The starting design is a 72-residue minibinder directed at a flavodoxin-like domain-containing protein from Cellulosilyticum.

Target sequence: MKTLVVYASKHGATKVGAERIAKGLEGEVQLVSIKDKSDIVLDNYEKVILGTPIYAGMINKDIKSFCEAHMDILKTKKVALYFCCMDSSQIENYLKNNFTEEFIKNLTAVESCGGAFYFKKMNFFEKFIIKKITESKEKTKENPAKVDTKVDIELFDEERISKFTTALNQV

Starting design: MGFMNFVEEHREALREVVKMYKKYYEKGKIESKEEDLPEDIVNMIEDVFGIEVSEEERKKFKKLVEEFLKEN

Predicted structure:
Amino acid sequence: MKTLVVYASKHGATKVGAERIAKGLEGEVQLVSIKDKSDIVLDNYEKVILGTPIYAGMINKDIKSFCEAHMDILKTKKVALYFCCMDSSQIENYLKNNFTEEFIKNLTAVESCGGAFYFKKMNFFEKFIIKKITESKEKTKENPAKVDTKVDIELFDEERISKFTTALNQV
Amino acid sequence: MGFMNFVEEHREALREVVKMYKKYYEKGKIESKEEDLPEDIVNMIEDVFGIEVSEEERKKFKKLVEEFLKEN
């Protein structure tokens, strides 16, 4: 059984999510960045895992385009999807907003892997935007946290990752 | 309109982002023309998030960015 993990990761969180998922998968696993999609031969794989961050309720545009371009062959595979996102309660909405009902119905597994902010890999504007958006969510809490962009943050959800890999190993 | 809901949820944070970008423009660190700054900022947001905003939402967001750019 050969499994392909295709992920979109600008700052590394979705890539680390892919690595943690691969660690729990049985069989041969290959990880490929969506930036290298021209090297992908889907015929070689029985399982295809798609990984994408979620921002503003939207998946990465290159993952979206990849799914659209390969829909016919993906229908013949065992396809699973993980989101790199902090709010796992929104998974159903993310699916409905970004994918057709037919695609969703045929997914083997869907989960959030949690996420990370690798600020050391971001340019100034990226750090500024992520900091301000994150702090905006915190303003209603009794003790709102300030984001220190000098320090990387990892909040991966190992229970959800284990659930995802267990489901994939059973098919 | 999921993107515009996000924009309104984080309106003040996005205002600060626009003001910071304008500050860099005023320091000569942005090579674009002043009239192109709203498009630059929308493109920057799309690039940071790796998303593609619809043409309808892009127009609405650009108008909001233009308002922020005119603020003191």

The binder's first helix lies along a target helix that presents F124, F125, F128, I129, K132 and I133, meeting them largely with hydrophobic side chains. Binder E16 adds a salt bridge to target K132, H10 a hydrogen bond to target S136, and F3 and F6 rest on A56 in a neighboring target loop. From the second helix, binder M44, V48 and F49 gather around target I129, while D47 makes a backbone hydrogen bond to target K10. The binder loop that follows runs past target M58 and K61.

All structures here are computed, and each substitution's effect is inferred from a model's assessment of the interface, not from measurement.

## Step 1: positions 45 and 49

Changing I to V at position 45 and F to K at position 49 gives what is expected to be a much weaker binder. The model cannot place it reliably. F49 lies against target Y55 and I129, whereas I45 only grazes I129. A charge in place of that ring is a plausible cause, though the two substitutions are not separated.

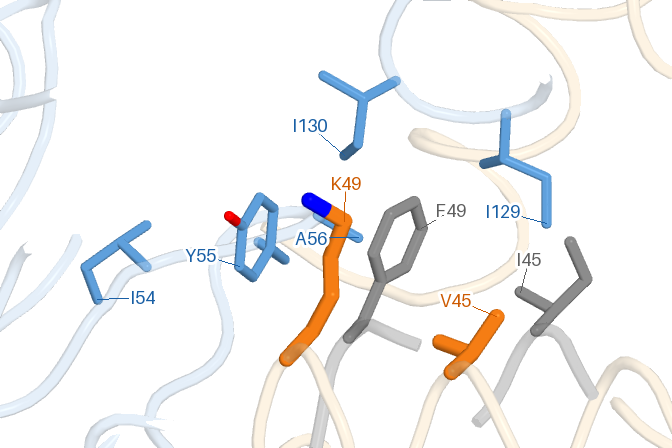
F49K and I45V laid onto the earlier pose near target Y55 and I129, with old side chains gray, new ones orange and target residues blue. In every panel, a dashed line is a polar contact in that particular model; only those that persist from model to model count as bonds in the text.

## Step 2: position 20

With M to E at position 20, predicted binding is about the same. The methionine contacts target F124 and F128; glutamate keeps both and adds F125, while binder F3 loses target A56. Perhaps glutamate's methylenes can lie against the rings with its charge left in solvent. The substitution is not kept.

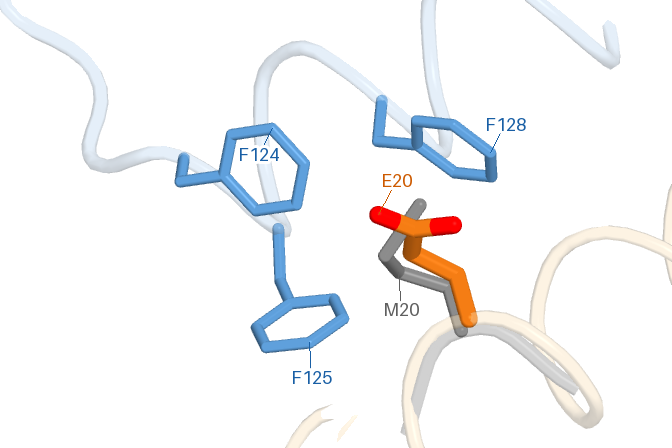
M20E beside target F124, F125 and F128.

## Step 3: positions 17 and 51

V to I at position 17, together with I to E at position 51, is expected to make a far weaker binder. No dependable pose emerges. V17 sits on target F128 and I129, and I51 on target M58. Putting a carboxylate beside that methionine is the more drastic chemical change, but this step cannot assign the blame.

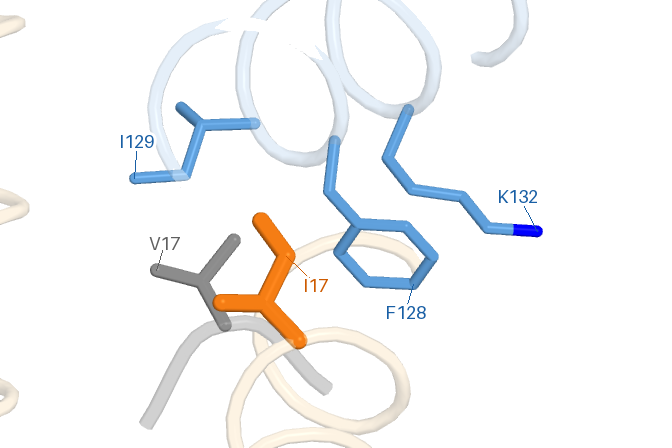
V17I with target F128, I129 and K132.

## Step 4: positions 3 and 17

The variant with F to L at position 3 and V to E at position 17 is expected to bind much more weakly. The pose shifts. L3 has no stable contact in place of the ring's hold on target A56, and E17 lies against target F124, F125 and F128, away from I129. Binder F6 leaves A56 for target F128, I129 and K132, and binder H10 stops packing on target I133 and S136. Either the lost ring or the new charge could be dislodging the helix.

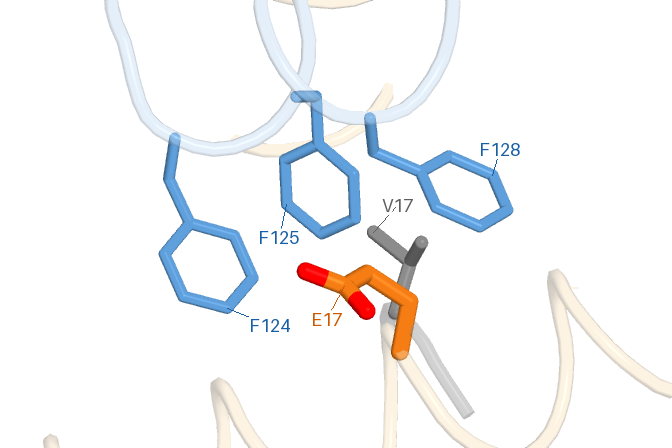
V17E near target F124, F125 and F128, with the old binder laid onto the new pose.

## Step 5: position 44

M to L at position 44 is expected to yield a much weaker binder, and its position on the target becomes uncertain. M44 fits against target F125 and I129. Leucine is also hydrophobic but is shorter and branched, which suggests that this spot depends on methionine's reach and flexibility.

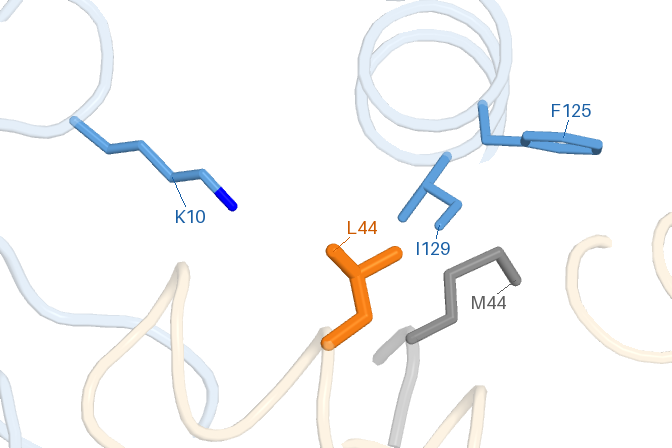
M44L laid onto the earlier pose, with target K10, F125 and I129.

## Step 6: position 13

After A to Q at position 13, the design is expected to be a far weaker binder. The model finds no convincing arrangement for the complex. A13 sits against target K132, where the two helices meet, so there may be too little room for a long polar side chain.

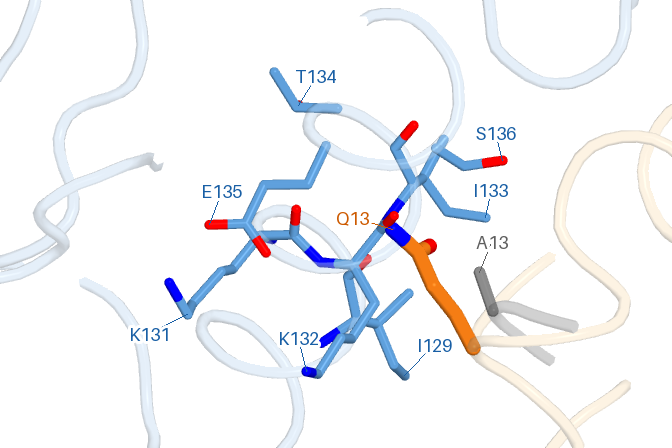
A13Q laid onto the earlier pose, near target K132, I133 and S136.

## Step 7: positions 2 and 44

Pairing G to N at position 2 with M to L at position 44 sharply lowers predicted affinity. The pose is again unresolved. G2 only brushes target A56, while M44 supports target F125 and I129. L44 alone has the same effect in step 5, so little can be learned about the asparagine.

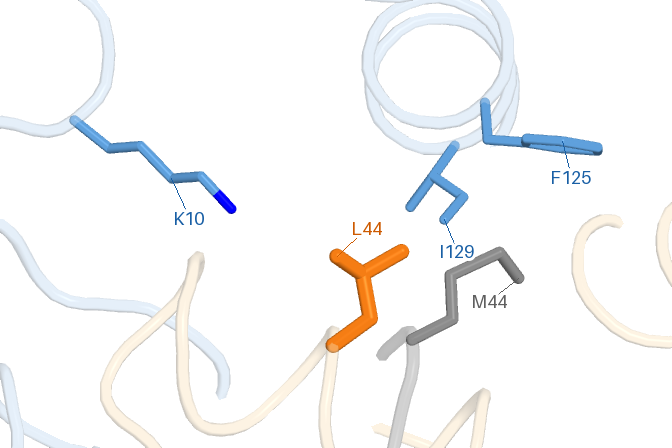
M44L laid onto the earlier pose, beside target F125 and I129.

## Step 8: positions 47 and 51

A much weaker binder is expected from D to F at position 47 with I to L at position 51. Neither new residue can be located with confidence. D47 makes the backbone hydrogen bond to target K10, and I51 touches target M58. A bulky ring may suit the polar surroundings of K10 poorly, or leucine may fit M58 less well.

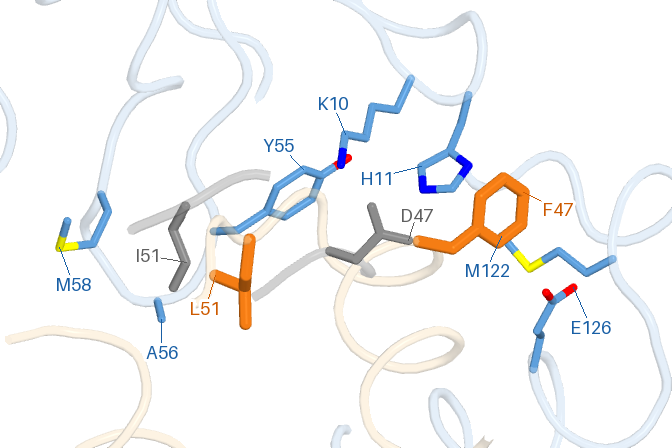
I51L and D47F, with target residues including K10, Y55, M58 and E126.

## Step 9: positions 16 and 30

With E to R at position 16 and I to M at position 30, the result is expected to be a far weaker binder. It has no trustworthy pose. E16 forms the salt bridge with target K132, and I30 has only a marginal contact with target F125. Arginine would turn attraction into repulsion, a likely explanation, although M30 may contribute.

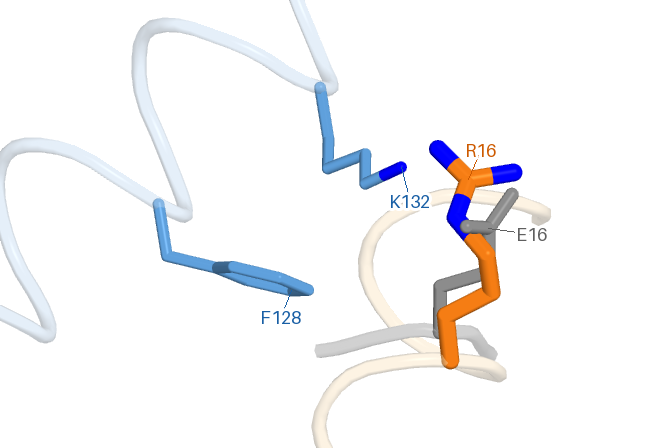
E16R laid onto the earlier pose, facing target F128 and K132.

## Step 10: positions 44 and 47

M to Y at position 44 plus D to N at position 47 is expected to give a weaker binder. Y44 stays on target F125 and gains a hydrogen bond to target N123, but gives up methionine's contact with I129. N47 preserves the backbone bond to target K10, and binder F3 loses target A56. The new hydrogen bond apparently does not make up for the lost packing, or possibly for the lost charge at 47.

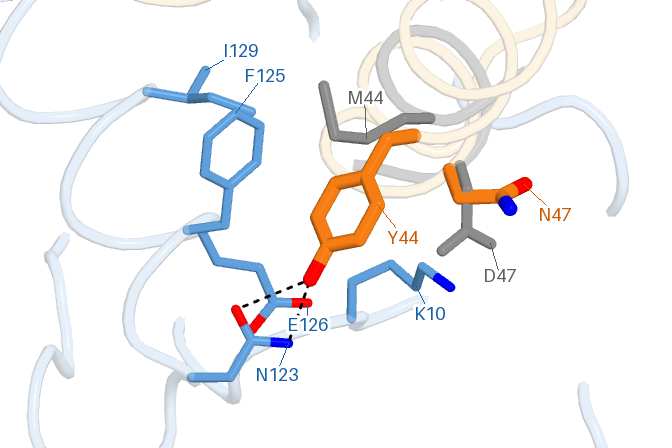
M44Y and D47N among target K10, N123, F125, E126 and I129.

## Step 11: position 3

Substituting F to R at position 3 leads to what is expected to be a weaker binder. Arginine leaves target A56 for N97. Binder M20, V48 and F49 pick up target F125, I130 and I133 respectively, without making good the loss. A ring seems better suited than a flexible charged chain to covering the small, nonpolar A56.

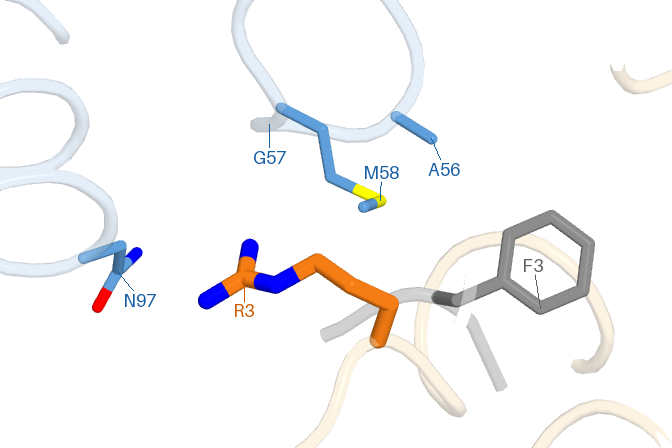
F3R with target A56, G57, M58 and N97.

## Step 12: positions 17 and 44

V to I at position 17 combined with M to L at position 44 is expected to weaken binding greatly. The binder has no settled placement. Both original residues touch target I129, and the larger side chain at 17 evidently does not offset the damage that L44 does alone.

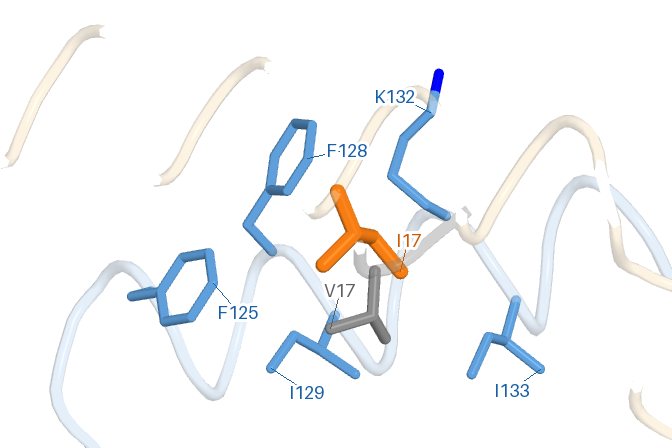
V17I near target F125, F128, I129, K132 and I133.

## Step 13: positions 47 and 48

The design carrying D to Q at position 47 and V to D at position 48 is expected to be a much weaker binder. Its docking is uncertain. D47 bonds to target K10, and V48 rests against target E126 and I129. Aspartate at 48 would face both a like charge and a hydrophobic side chain, a probable penalty, though Q47 is not tested alone.

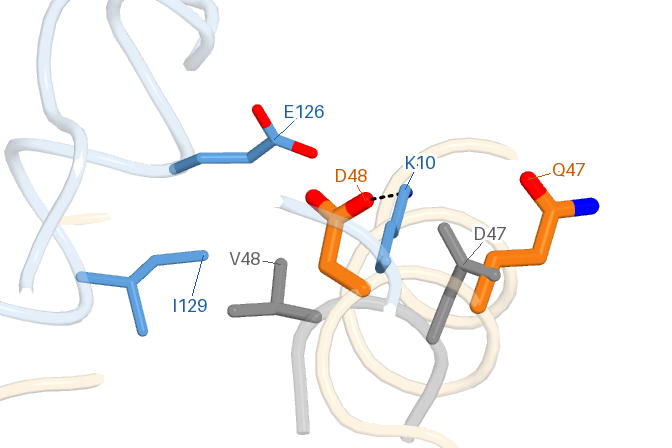
V48D and D47Q with target K10, E126 and I129.

## Step 14: positions 47 and 49

Predicted binding falls steeply with D to Y at position 47 and F to Q at position 49. The model cannot settle on a complex. The pair puts a large ring beside target K10 and removes the one lying on target Y55 and I129. As in step 1, a polar residue at 49 accompanies the loss, but again with a second substitution.

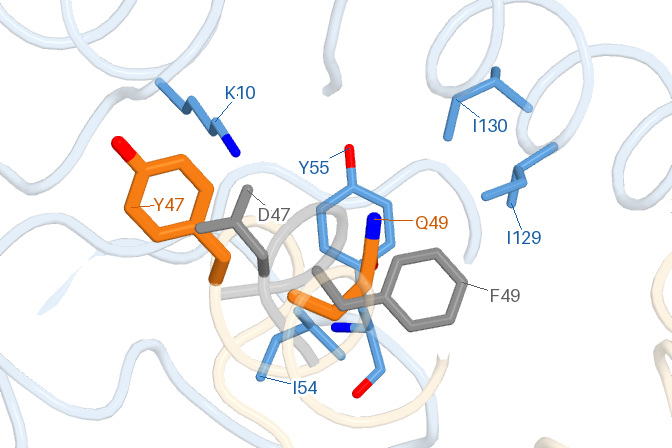
D47Y and F49Q laid onto the earlier pose, near target K10, Y55 and I129.

## Step 15: position 3

F to Y at position 3 is expected to make a much stronger binder. Tyrosine lies on target A56 just as phenylalanine does, keeping the ring and adding a hydroxyl. No new hydrogen bond appears, so the contacts do not explain the gain. This becomes the best design so far, and Y3 is carried forward.

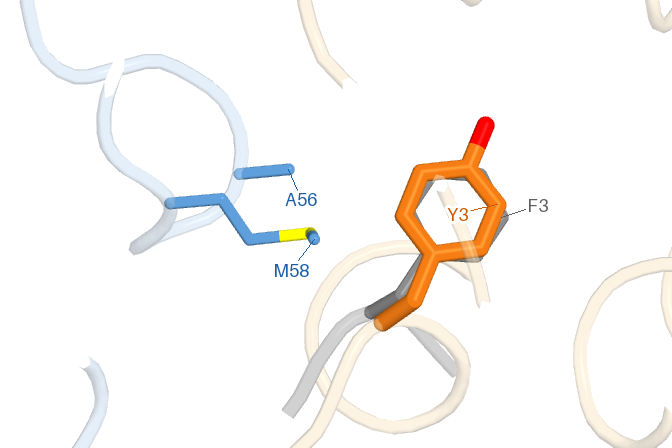
F3Y beside target A56 and M58.

## Step 16: position 17

On the Y3 design, V to I at position 17 leaves expected binding essentially unchanged. Isoleucine keeps target F128 and I129 and reaches K132, while binder L14 loses target I133, so gain and loss may cancel. This tolerance suggests that the accompanying substitutions drive the losses in steps 3 and 12. V17 is retained.

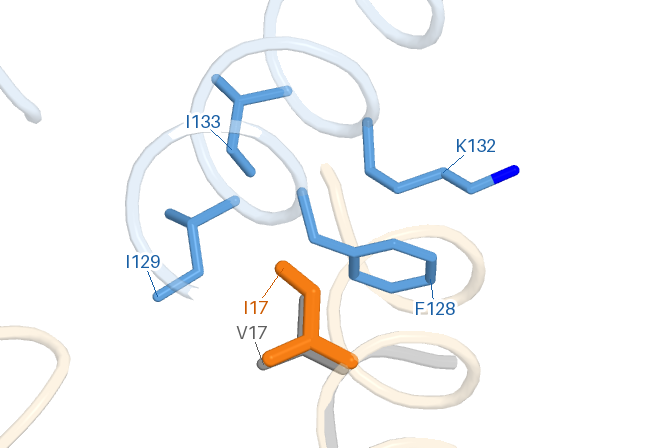
V17I against target F128, I129, K132 and I133.

## Step 17: positions 10 and 24

H to F at position 10 with Y to F at position 24 is expected to bind about as well as the best design so far. F10 still covers target I133, S136 and K137, without the hydrogen bond to S136, and F24 still meets target F124 and F125. Binder M20 gains F125, while binder I30 loses it and L14 loses I133. Ring packing may matter more here than the polar groups. Neither substitution is kept.

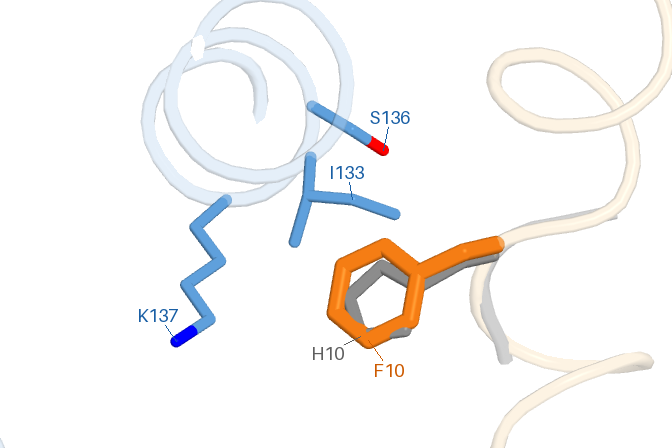
H10F with target I133, S136 and K137.

## Step 18: positions 2 and 17

Adding G to V at position 2 and V to I at position 17 to the Y3 design is expected to produce a stronger binder. Glycine has no lasting contact, whereas valine rests on target G57 and N97. I17 extends beyond target F128 and I129 to K132 and I133. Binder M20 also gains target F125, and F49 gains A56. Since I17 alone is neutral, V2 probably supplies the advantage, by itself or in concert with I17. Both are kept.

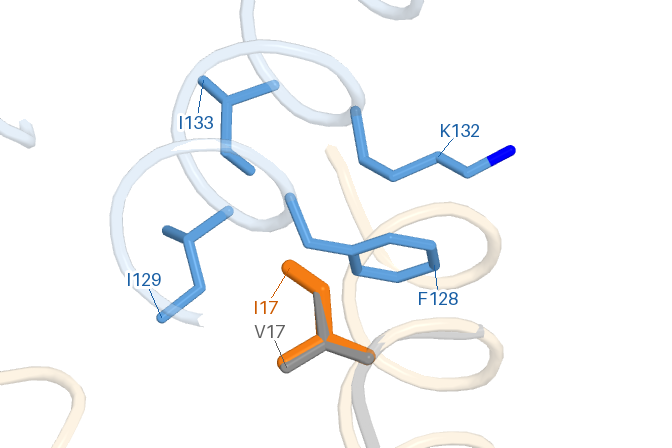
V17I among target F128, I129, K132 and I133.

## What the target wants

The best design overall carries V2, Y3 and I17. It is expected to be a much stronger binder than the start, and its interface is modelled with confidence.

Final design: MVYMNFVEEHREALREIVKMYKKYYEKGKIESKEEDLPEDIVNMIEDVFGIEVSEEERKKFKKLVEEFLKEN

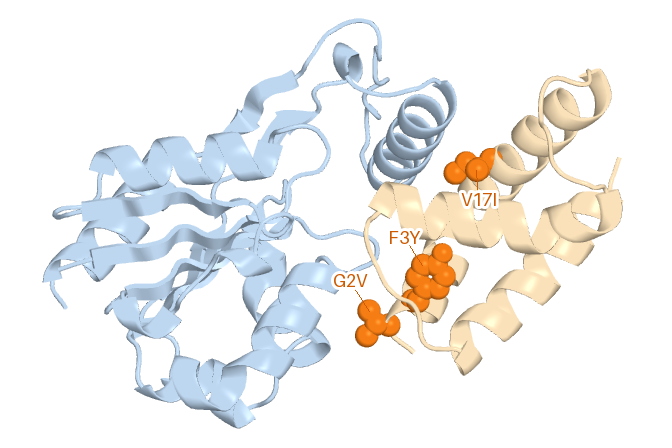
The final complex, with the target pale blue, the binder pale orange and side chains that differ from the start as orange spheres.

The predictions favor close hydrophobic packing along the target helix from F124 to I133, with a second hold on the loop from Y55 to M58. At that loop, they favor an aromatic residue at binder position 3, above all tyrosine, which touches A56 and M58 in the final design, with valine beside it at 2. Along the helix, they favor small alanine at 13, valine or isoleucine at 17, and methionine over leucine at 44.

Evidence from paired substitutions, which is less certain, supports keeping hydrophobic V48, F49 and I51, acidic E16 opposite target K132, and D47 beside target K10. Positions 10, 20 and 24 tolerate the replacements tried. The things to avoid are arginine at 3, a long side chain at 13, and probably rings at 47, a positive charge at 16, and charged or polar groups in the packing around target I129.